# Reading a minibinder's interface with the molybdopterin synthase sulfur carrier subunit

The starting design is an 85-residue helical minibinder that lays its first two helices against the molybdopterin synthase sulfur carrier subunit. All structures and outcomes here come from computation, not experiment.

Target: MNKVIFFAQIRELIGTECIMLEASQLSVSCLIEQLSKRGDQWLLAFKESSVLCAVNQTLVDFNYIVQEGDEIAFFPPVTGG

Starting design: MNSYKKQLRVLLIILEDADREKDPEQKEQKLAFTEAFLERILAAAEGEGDDENPEKLVKILKKAKKLVKKNISKAVKELRKILEQ

Modelled complex:
Amino acid sequence: MNKVIFFAQIRELIGTECIMLEASQLSVSCLIEQLSKRGDQWLLAFKESSVLCAVNQTLVDFNYIVQEGDEIAFFPPVTGG
Amino acid sequence: MNSYKKQLRVLLIILEDADREKDPEQKEQKLAFTEAFLERILAAAEGEGDDENPEKLVKILKKAKKLVKKNISKAVKELRKILEQ
């Protein structure tokens, strides 16, 4: 069981601050794909180039494989544009 | 060296989101996440073994950590000092 936390614009778009789900053995990329299927606002929030991911408060690549008990957080990108 | 700046920019997003938060329970959760995230950055800064002045980075991060629950504005100011270098 994994806790997934959403910050800033992502939280505002989806209307939820956190959820609990089974994500172990999924890549972060696969997790994003599953979350995107929850609805149109989720799809908008999780466009592949639109988020940063941290696991247990450490930024990770989208290739990171989620482990049991991991706490996952999503943030909007910090671009200057 | 530049990897910690990306993490600091994420911290600022969380802190500013917490500052705007009106629900005290949600605000506390965001601040606790910020403290934990800051601890990870501190551990990485101390453990990377680079030859630069990690002492200044660590000092600023420790000061910001103490301010997170007391004065979000000052915590933001301290973190921005690092990004301006």
């Amino acid at each position: 069981m994994n806790k997934v936390i959403f910050f800033a614009q992502i939280r505002e778009l989806i209307g939820t601050e956190c959820i609990m789900l089974e994500a172990s053995q999924l890549s972060v990329s696969c997790l994003i794909e599953q979350l995107s299927k929850r609805g149109d606002q989720w799809l908008l929030a999780f466009k592949e180039s639109s988020v940063l991911c941290a696991v247990n408060q450490t930024l990770v690549d989208f290739n990171y494989i989620v482990q049991e008990g991991d706490e996952i957080a999503f943030f909007p990108p910090v671009t200057g544009g | 060296m530049n990897s910690y700046k990306k993490q600091l920019r994420v911290l600022l997003i969380i802190l500013e989101d917490a500052d705007r938060e009106k629900d005290p329970e949600q605000k506390e959760q965001k601040l606790a996440f910020t403290e934990a995230f800051l601890e990870r950055i501190l551990a990485a800064a101390e453990g990377e073994g680079d030859d630069e002045n990690p002492e200044k980075l660590v000092k600023i991060l420790k000061k910001a950590k103490k301010l997170v629950k007391k004065n979000i504005s000052k915590a933001v100011k301290e973190l921005r000092k690092i990004l301006e270098q």

Binder V10, I14, F33 and F37 cover a hydrophobic patch around target F7, L59 and F75. At its edge, binder D17 hydrogen-bonds to the backbone of target A8 and forms a salt bridge with target R11. Substitutions are always in the binder, and each variant is compared with the working design, the best so far.

## 1. Q7R, I14F, A36L

What do three larger side chains do? The variant is a far poorer predicted binder and has no reliable pose. Binder Q7, I14 and A36 lay against target L59, F7/F75 and Q57, respectively. Crowding is plausible, but no single substitution can be blamed.

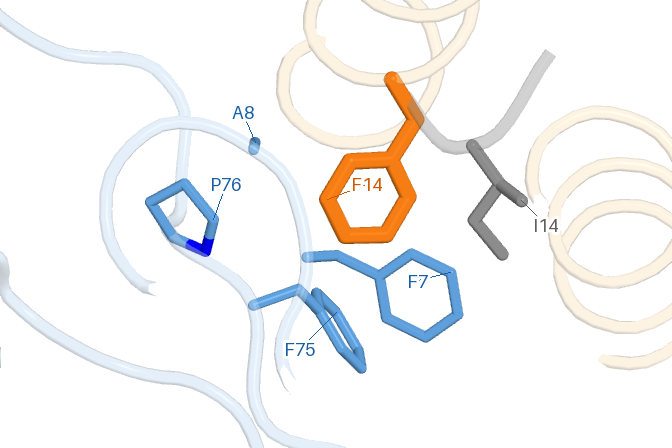
I14F beside target F7, A8, F75 and P76, with the old side chain gray, the new orange and target residues blue. Each close-up shows one of several predicted models, with close polar atoms joined by dashes; the description keeps to bonds found in a majority of the models.

## 2. E21N, Q26H

How do these changes near target E17 fare? The prediction is level, and neither is kept. N21 removes a like-charge pairing in the binder's loop, while H26 touches target E17 without glutamine's hydrogen bond. The effects may cancel, or both may be small.

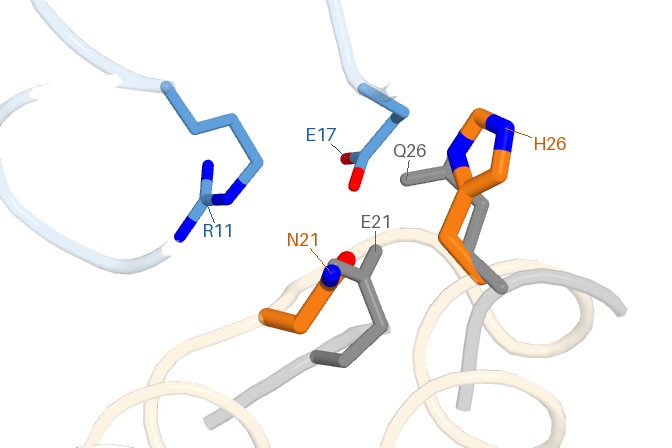
Q26H and E21N with target R11 and E17.

## 3. R9Y, A36T

What follows from tyrosine on helix 1 and threonine on helix 2? The variant roughly ties and is set aside. Binder Y9 keeps target V78, reaches L52 and P77, and hydrogen-bonds to P77's backbone; T36 still meets target Q57. Binder D17 loses its hold on target A8, perhaps offsetting those gains.

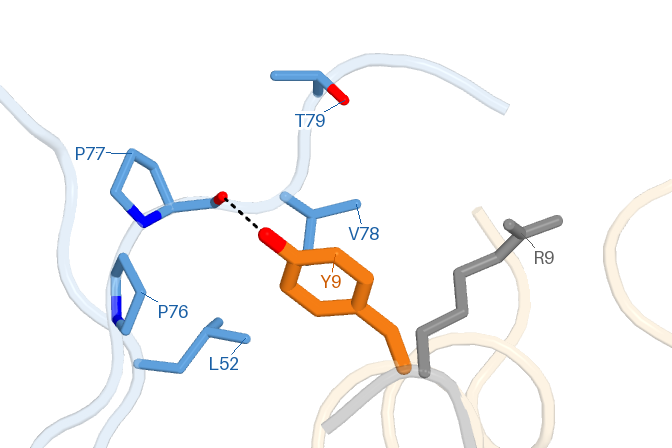
R9Y with target L52 and P76 through T79.

## 4. D17E, E21Q, Q26R

How does reworking the polar edge turn out? It falls far behind in the prediction, with no dependable placement. Glutamate keeps binder D17's charge, but its extra length may spoil the fit to target A8 and R11. The other two substitutions, both near target E17, could also contribute.

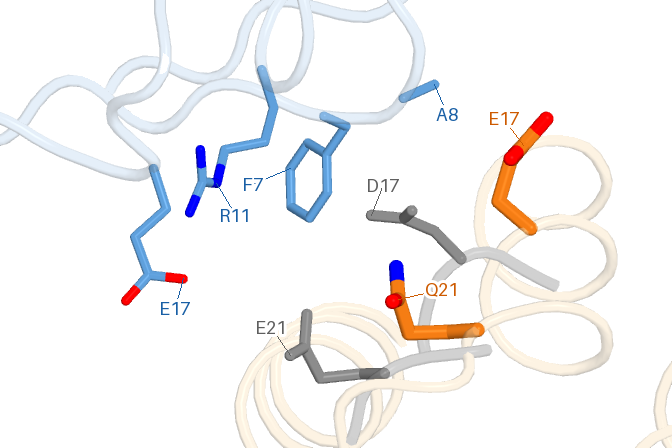
D17E and E21Q with target F7, A8, R11 and E17.

## 5. K6L, I13L, Q29R

What about two leucines and an arginine? This is a better predicted binder and becomes the working design. Binder L6 meets target L52 and L59 as lysine did, but without a charge, which likely suits these oily neighbors. Binder L13 adds target A8 to P76 and V78, and R29 gains a salt bridge with target E17. The set wins despite losing binder D17's backbone hydrogen bond.

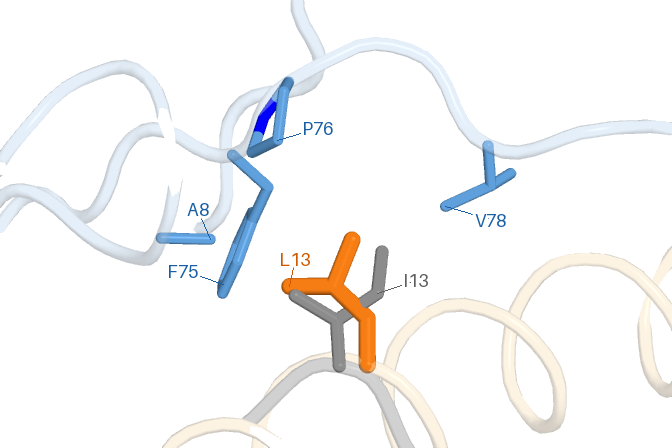
I13L with target A8, F75, P76 and V78.

## 6. D17T, F37I, R40V

How do three beta-branched residues perform? They are expected to hurt badly, and no convincing complex emerges. Binder D17 touched target A8, F37 covered target Q57 and L59, and R40 hydrogen-bonded to target N56's backbone. The replacements may lack the necessary charge or reach.

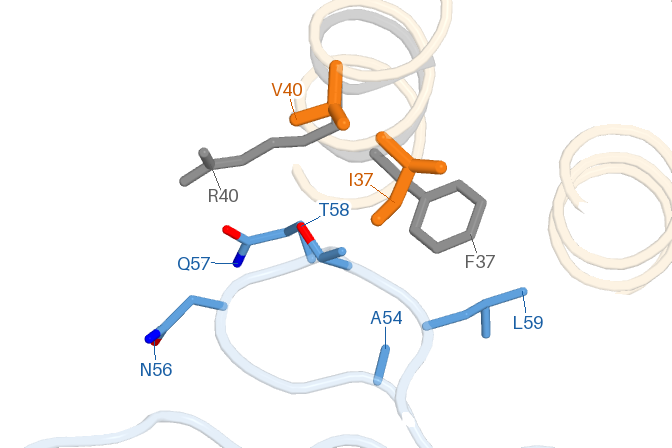
F37I and R40V, overlaid on the earlier pose, with target A54 and N56 through L59.

## 7. D17V, Q26T

What happens with valine and threonine at the edge? The variant comes out far behind, its predicted position uncertain. Binder D17 lay against target A8, and Q26 against target E17. Valine cannot make aspartate's polar bonds, a possible cause that this pair does not isolate.

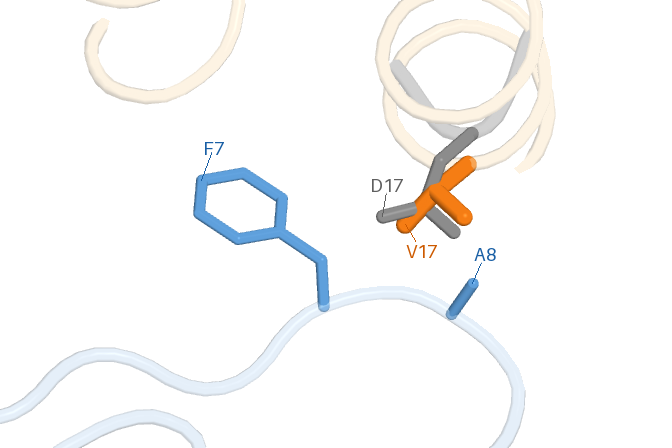
D17V, overlaid on the earlier pose, with target F7 and A8.

## 8. Q7D, R9E, A36G

What do two acids and a glycine bring? They give a poorer predicted binder. Binder D7 and E9 still touch target L59 and V78, placing negative charge against hydrophobic groups. Binder G36 only grazes target Q57 and may loosen helix 2, where F33 loses target I5.

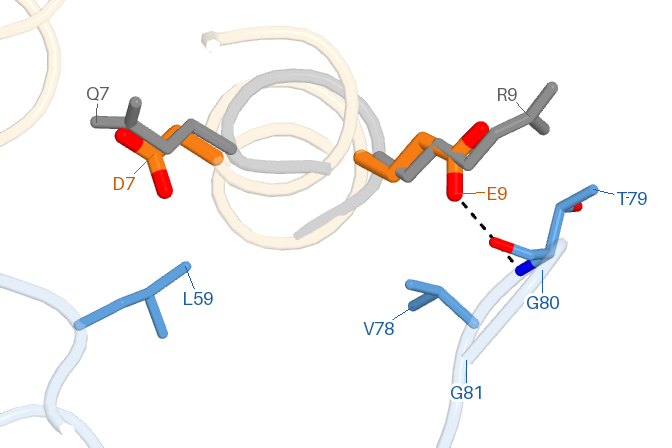
R9E and Q7D with target L59 and V78 through G81.

## 9. V10F, R40Y

How does a pair of aromatic rings fare? The prediction puts it far behind, without a trustworthy pose. Binder V10 sat against target F75, where a ring may not fit. Tyrosine may also fail to reproduce binder R40's contacts with target N56 and Q57.

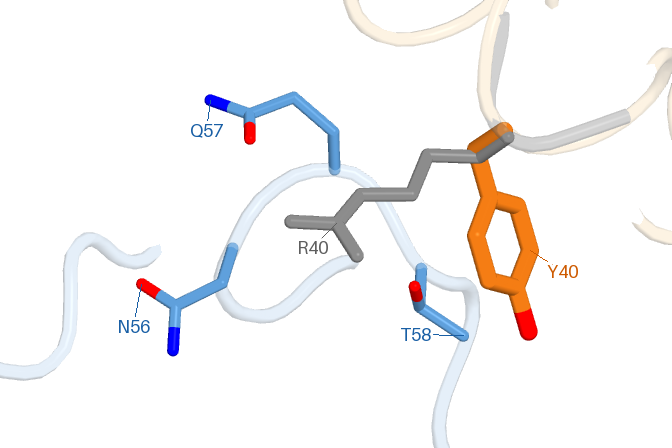
R40Y, overlaid on the earlier pose, with target N56, Q57 and T58.

## 10. Y4F, R9L, I14V

What comes of these changes along helix 1? The variant comes out ahead in the prediction, and all three carry forward. Binder L9 offers target V78 a nonpolar partner in place of arginine, the smaller V14 retains target F7 and F75, and F4 stays off the interface. Binder D17 regains its hydrogen bond to target A8, although F33 loses target I5.

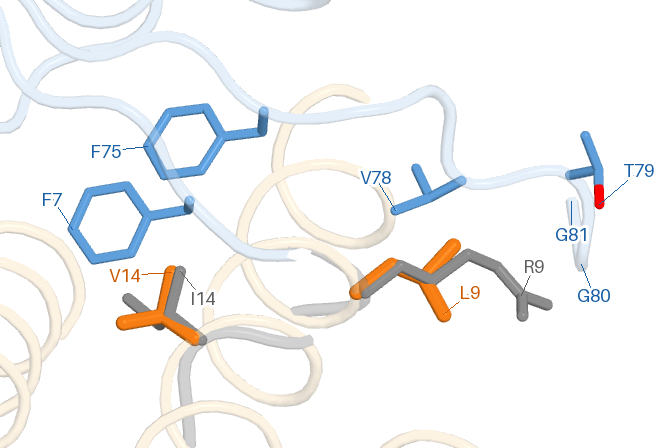
R9L and I14V with target F7, F75 and V78 through G81.

## 11. E21L, F33P, F37I

What results from changing the loop and two phenylalanines? The variant is a much poorer predicted binder, with no settled pose. Binder E21 only brushed target R11, whereas F33 spanned target F7, Q57, A73 and F75, with F37 alongside. Removing both rings probably strips central packing, and proline may disrupt helix 2.

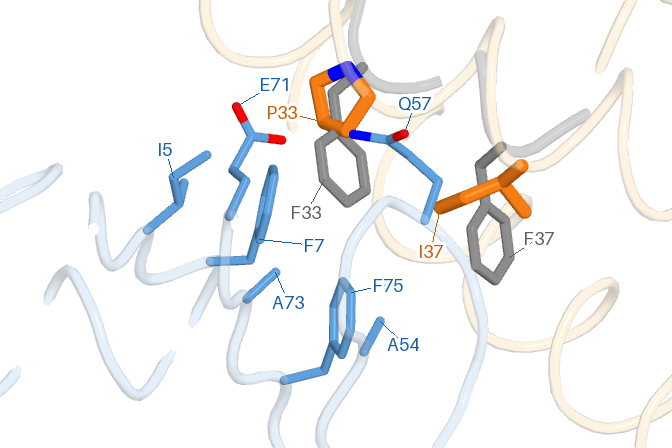
F33P and F37I, overlaid on the earlier pose, with target I5, F7, A54, Q57, E71, A73 and F75.

## 12. Q26I, R29E, I82L

Where does this set, with its charge reversal, land? The prediction hardly moves, so the working design stays. Binder I26 gives up a hydrogen bond to target R11, E29 loses the salt bridge to target E17, and L82 is away from the interface. These peripheral bonds appear dispensable here.

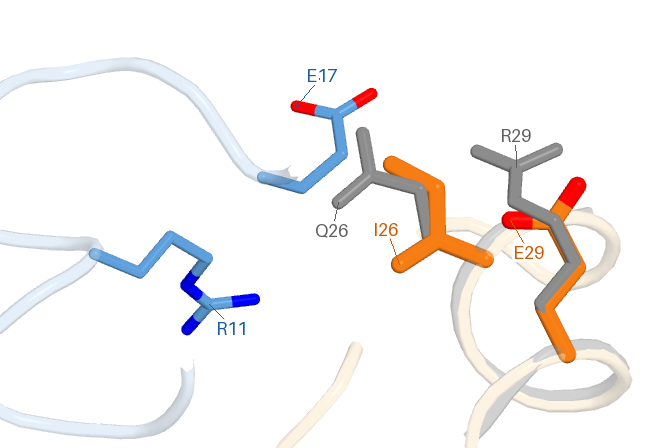
Q26I and R29E with target R11 and E17.

## 13. Q7P, E21L

What do proline in helix 1 and leucine in the loop do? Together they are expected to help, and both are kept. Their own contacts explain little: binder P7 still meets target L59, and L21 still skims target R11. Elsewhere, binder D17 forms a salt bridge with R11 as Q26 lets go of it, and K30 reaches target F7 and the backbone of F6. A subtle repositioning may be responsible.

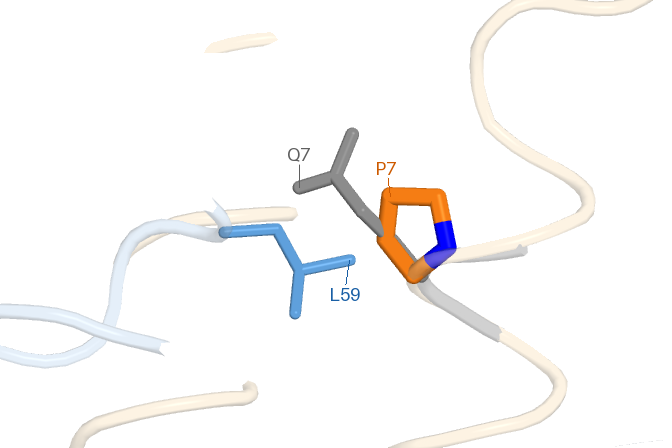
Q7P with target L59.

## 14. K30F, I60T

How does this pair compare? It is a better predicted binder and becomes the working design. Binder F30 gives up lysine's hydrogen bond to target F6, but keeps target F7 and E17, adds I5 and removes a positive charge near R11. Extending the hydrophobic contact is the likely benefit, although binder T60, off the interface, changes too.

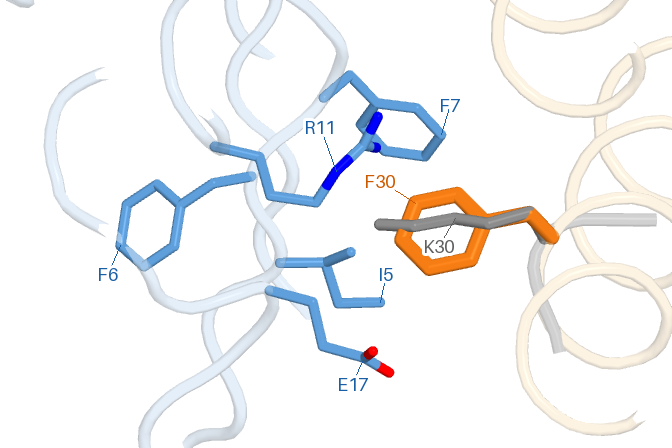
K30F with target I5, F6, F7, R11 and E17.

## 15. D17E, F37D, R40Q

What is the effect of three polar replacements? They are expected to hurt severely, leaving the placement unresolved. Binder D37 would put charge where a ring covered target Q57 and L59. Binder E17 could disturb the bonds to target A8 and R11, and Q40 shortens a side chain that rested on Q57.

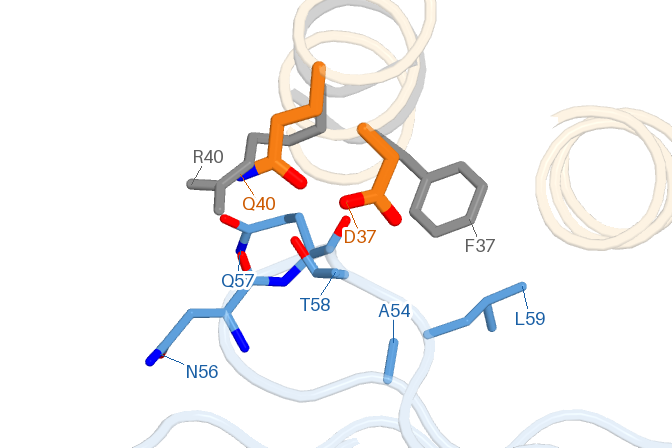
F37D and R40Q, overlaid on the earlier pose, with target A54 and N56 through L59.

## 16. Q26T, I72V

How do two smaller side chains fare? The variant comes out behind in the prediction and is dropped. Binder T26 touches target E17 without glutamine's hydrogen bond, and V72 makes no steady target contact. Binder R29 nears target K3, a like charge, and L9 loses target G80. Variants 2 and 12 lost position 26's hydrogen bonds without penalty, so that loss alone is an incomplete explanation.

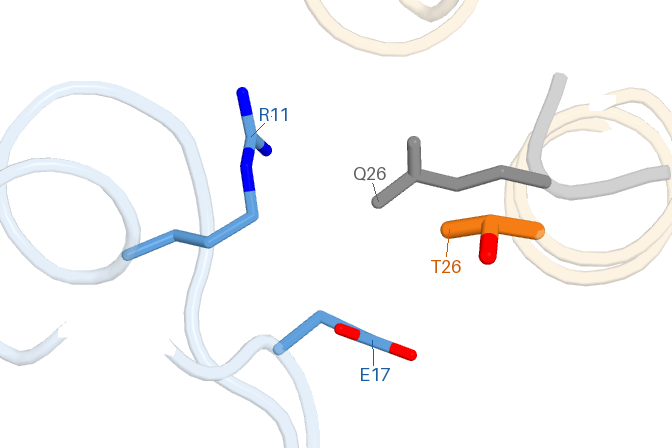
Q26T with target R11 and E17.

## What the predictions favor

The best design is variant 14, a far better predicted binder than the start, with a confidently modelled interface. It carries Y4F, K6L, Q7P, R9L, I13L, I14V, E21L, Q29R, K30F and I60T.

Final design: MNSFKLPLLVLLLVLEDADRLKDPEQKERFLAFTEAFLERILAAAEGEGDDENPEKLVKTLKKAKKLVKKNISKAVKELRKILEQ

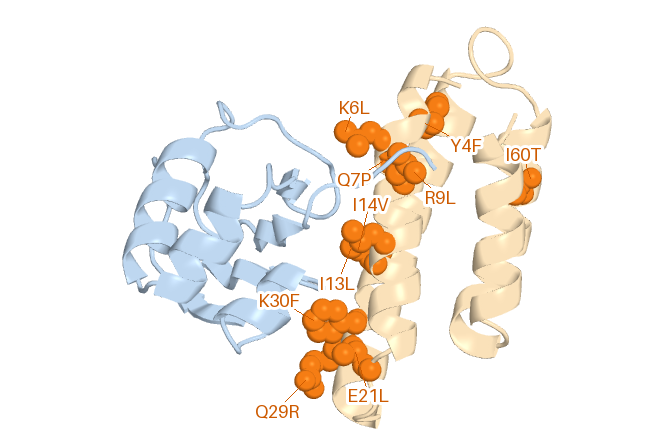
The final complex, with the target pale blue, the binder pale orange and side chains that differ from the start as orange spheres.

The predictions favor a continuous nonpolar face. Binder leucines at 6, 9 and 13 cover target L52, L59, P76 and V78, while compact valines at 10 and 14 meet target F75. Phenylalanines at 30, 33 and 37 span target I5, F7, Q57, L59 and F75.

At the edge, they favor keeping binder D17 against target A8 and R11, and binder R40 against target Q57. Every variant replacing D17, F37 or R40 loses its predicted pose, though always alongside other substitutions. Binder positions 26 and 29 seem more forgiving, although both variants with T26 fall behind.

On the same grouped evidence, the changes to avoid are rings at binder 10 and 14, acids facing target L59 or V78, and proline or glycine on the contact face of helix 2.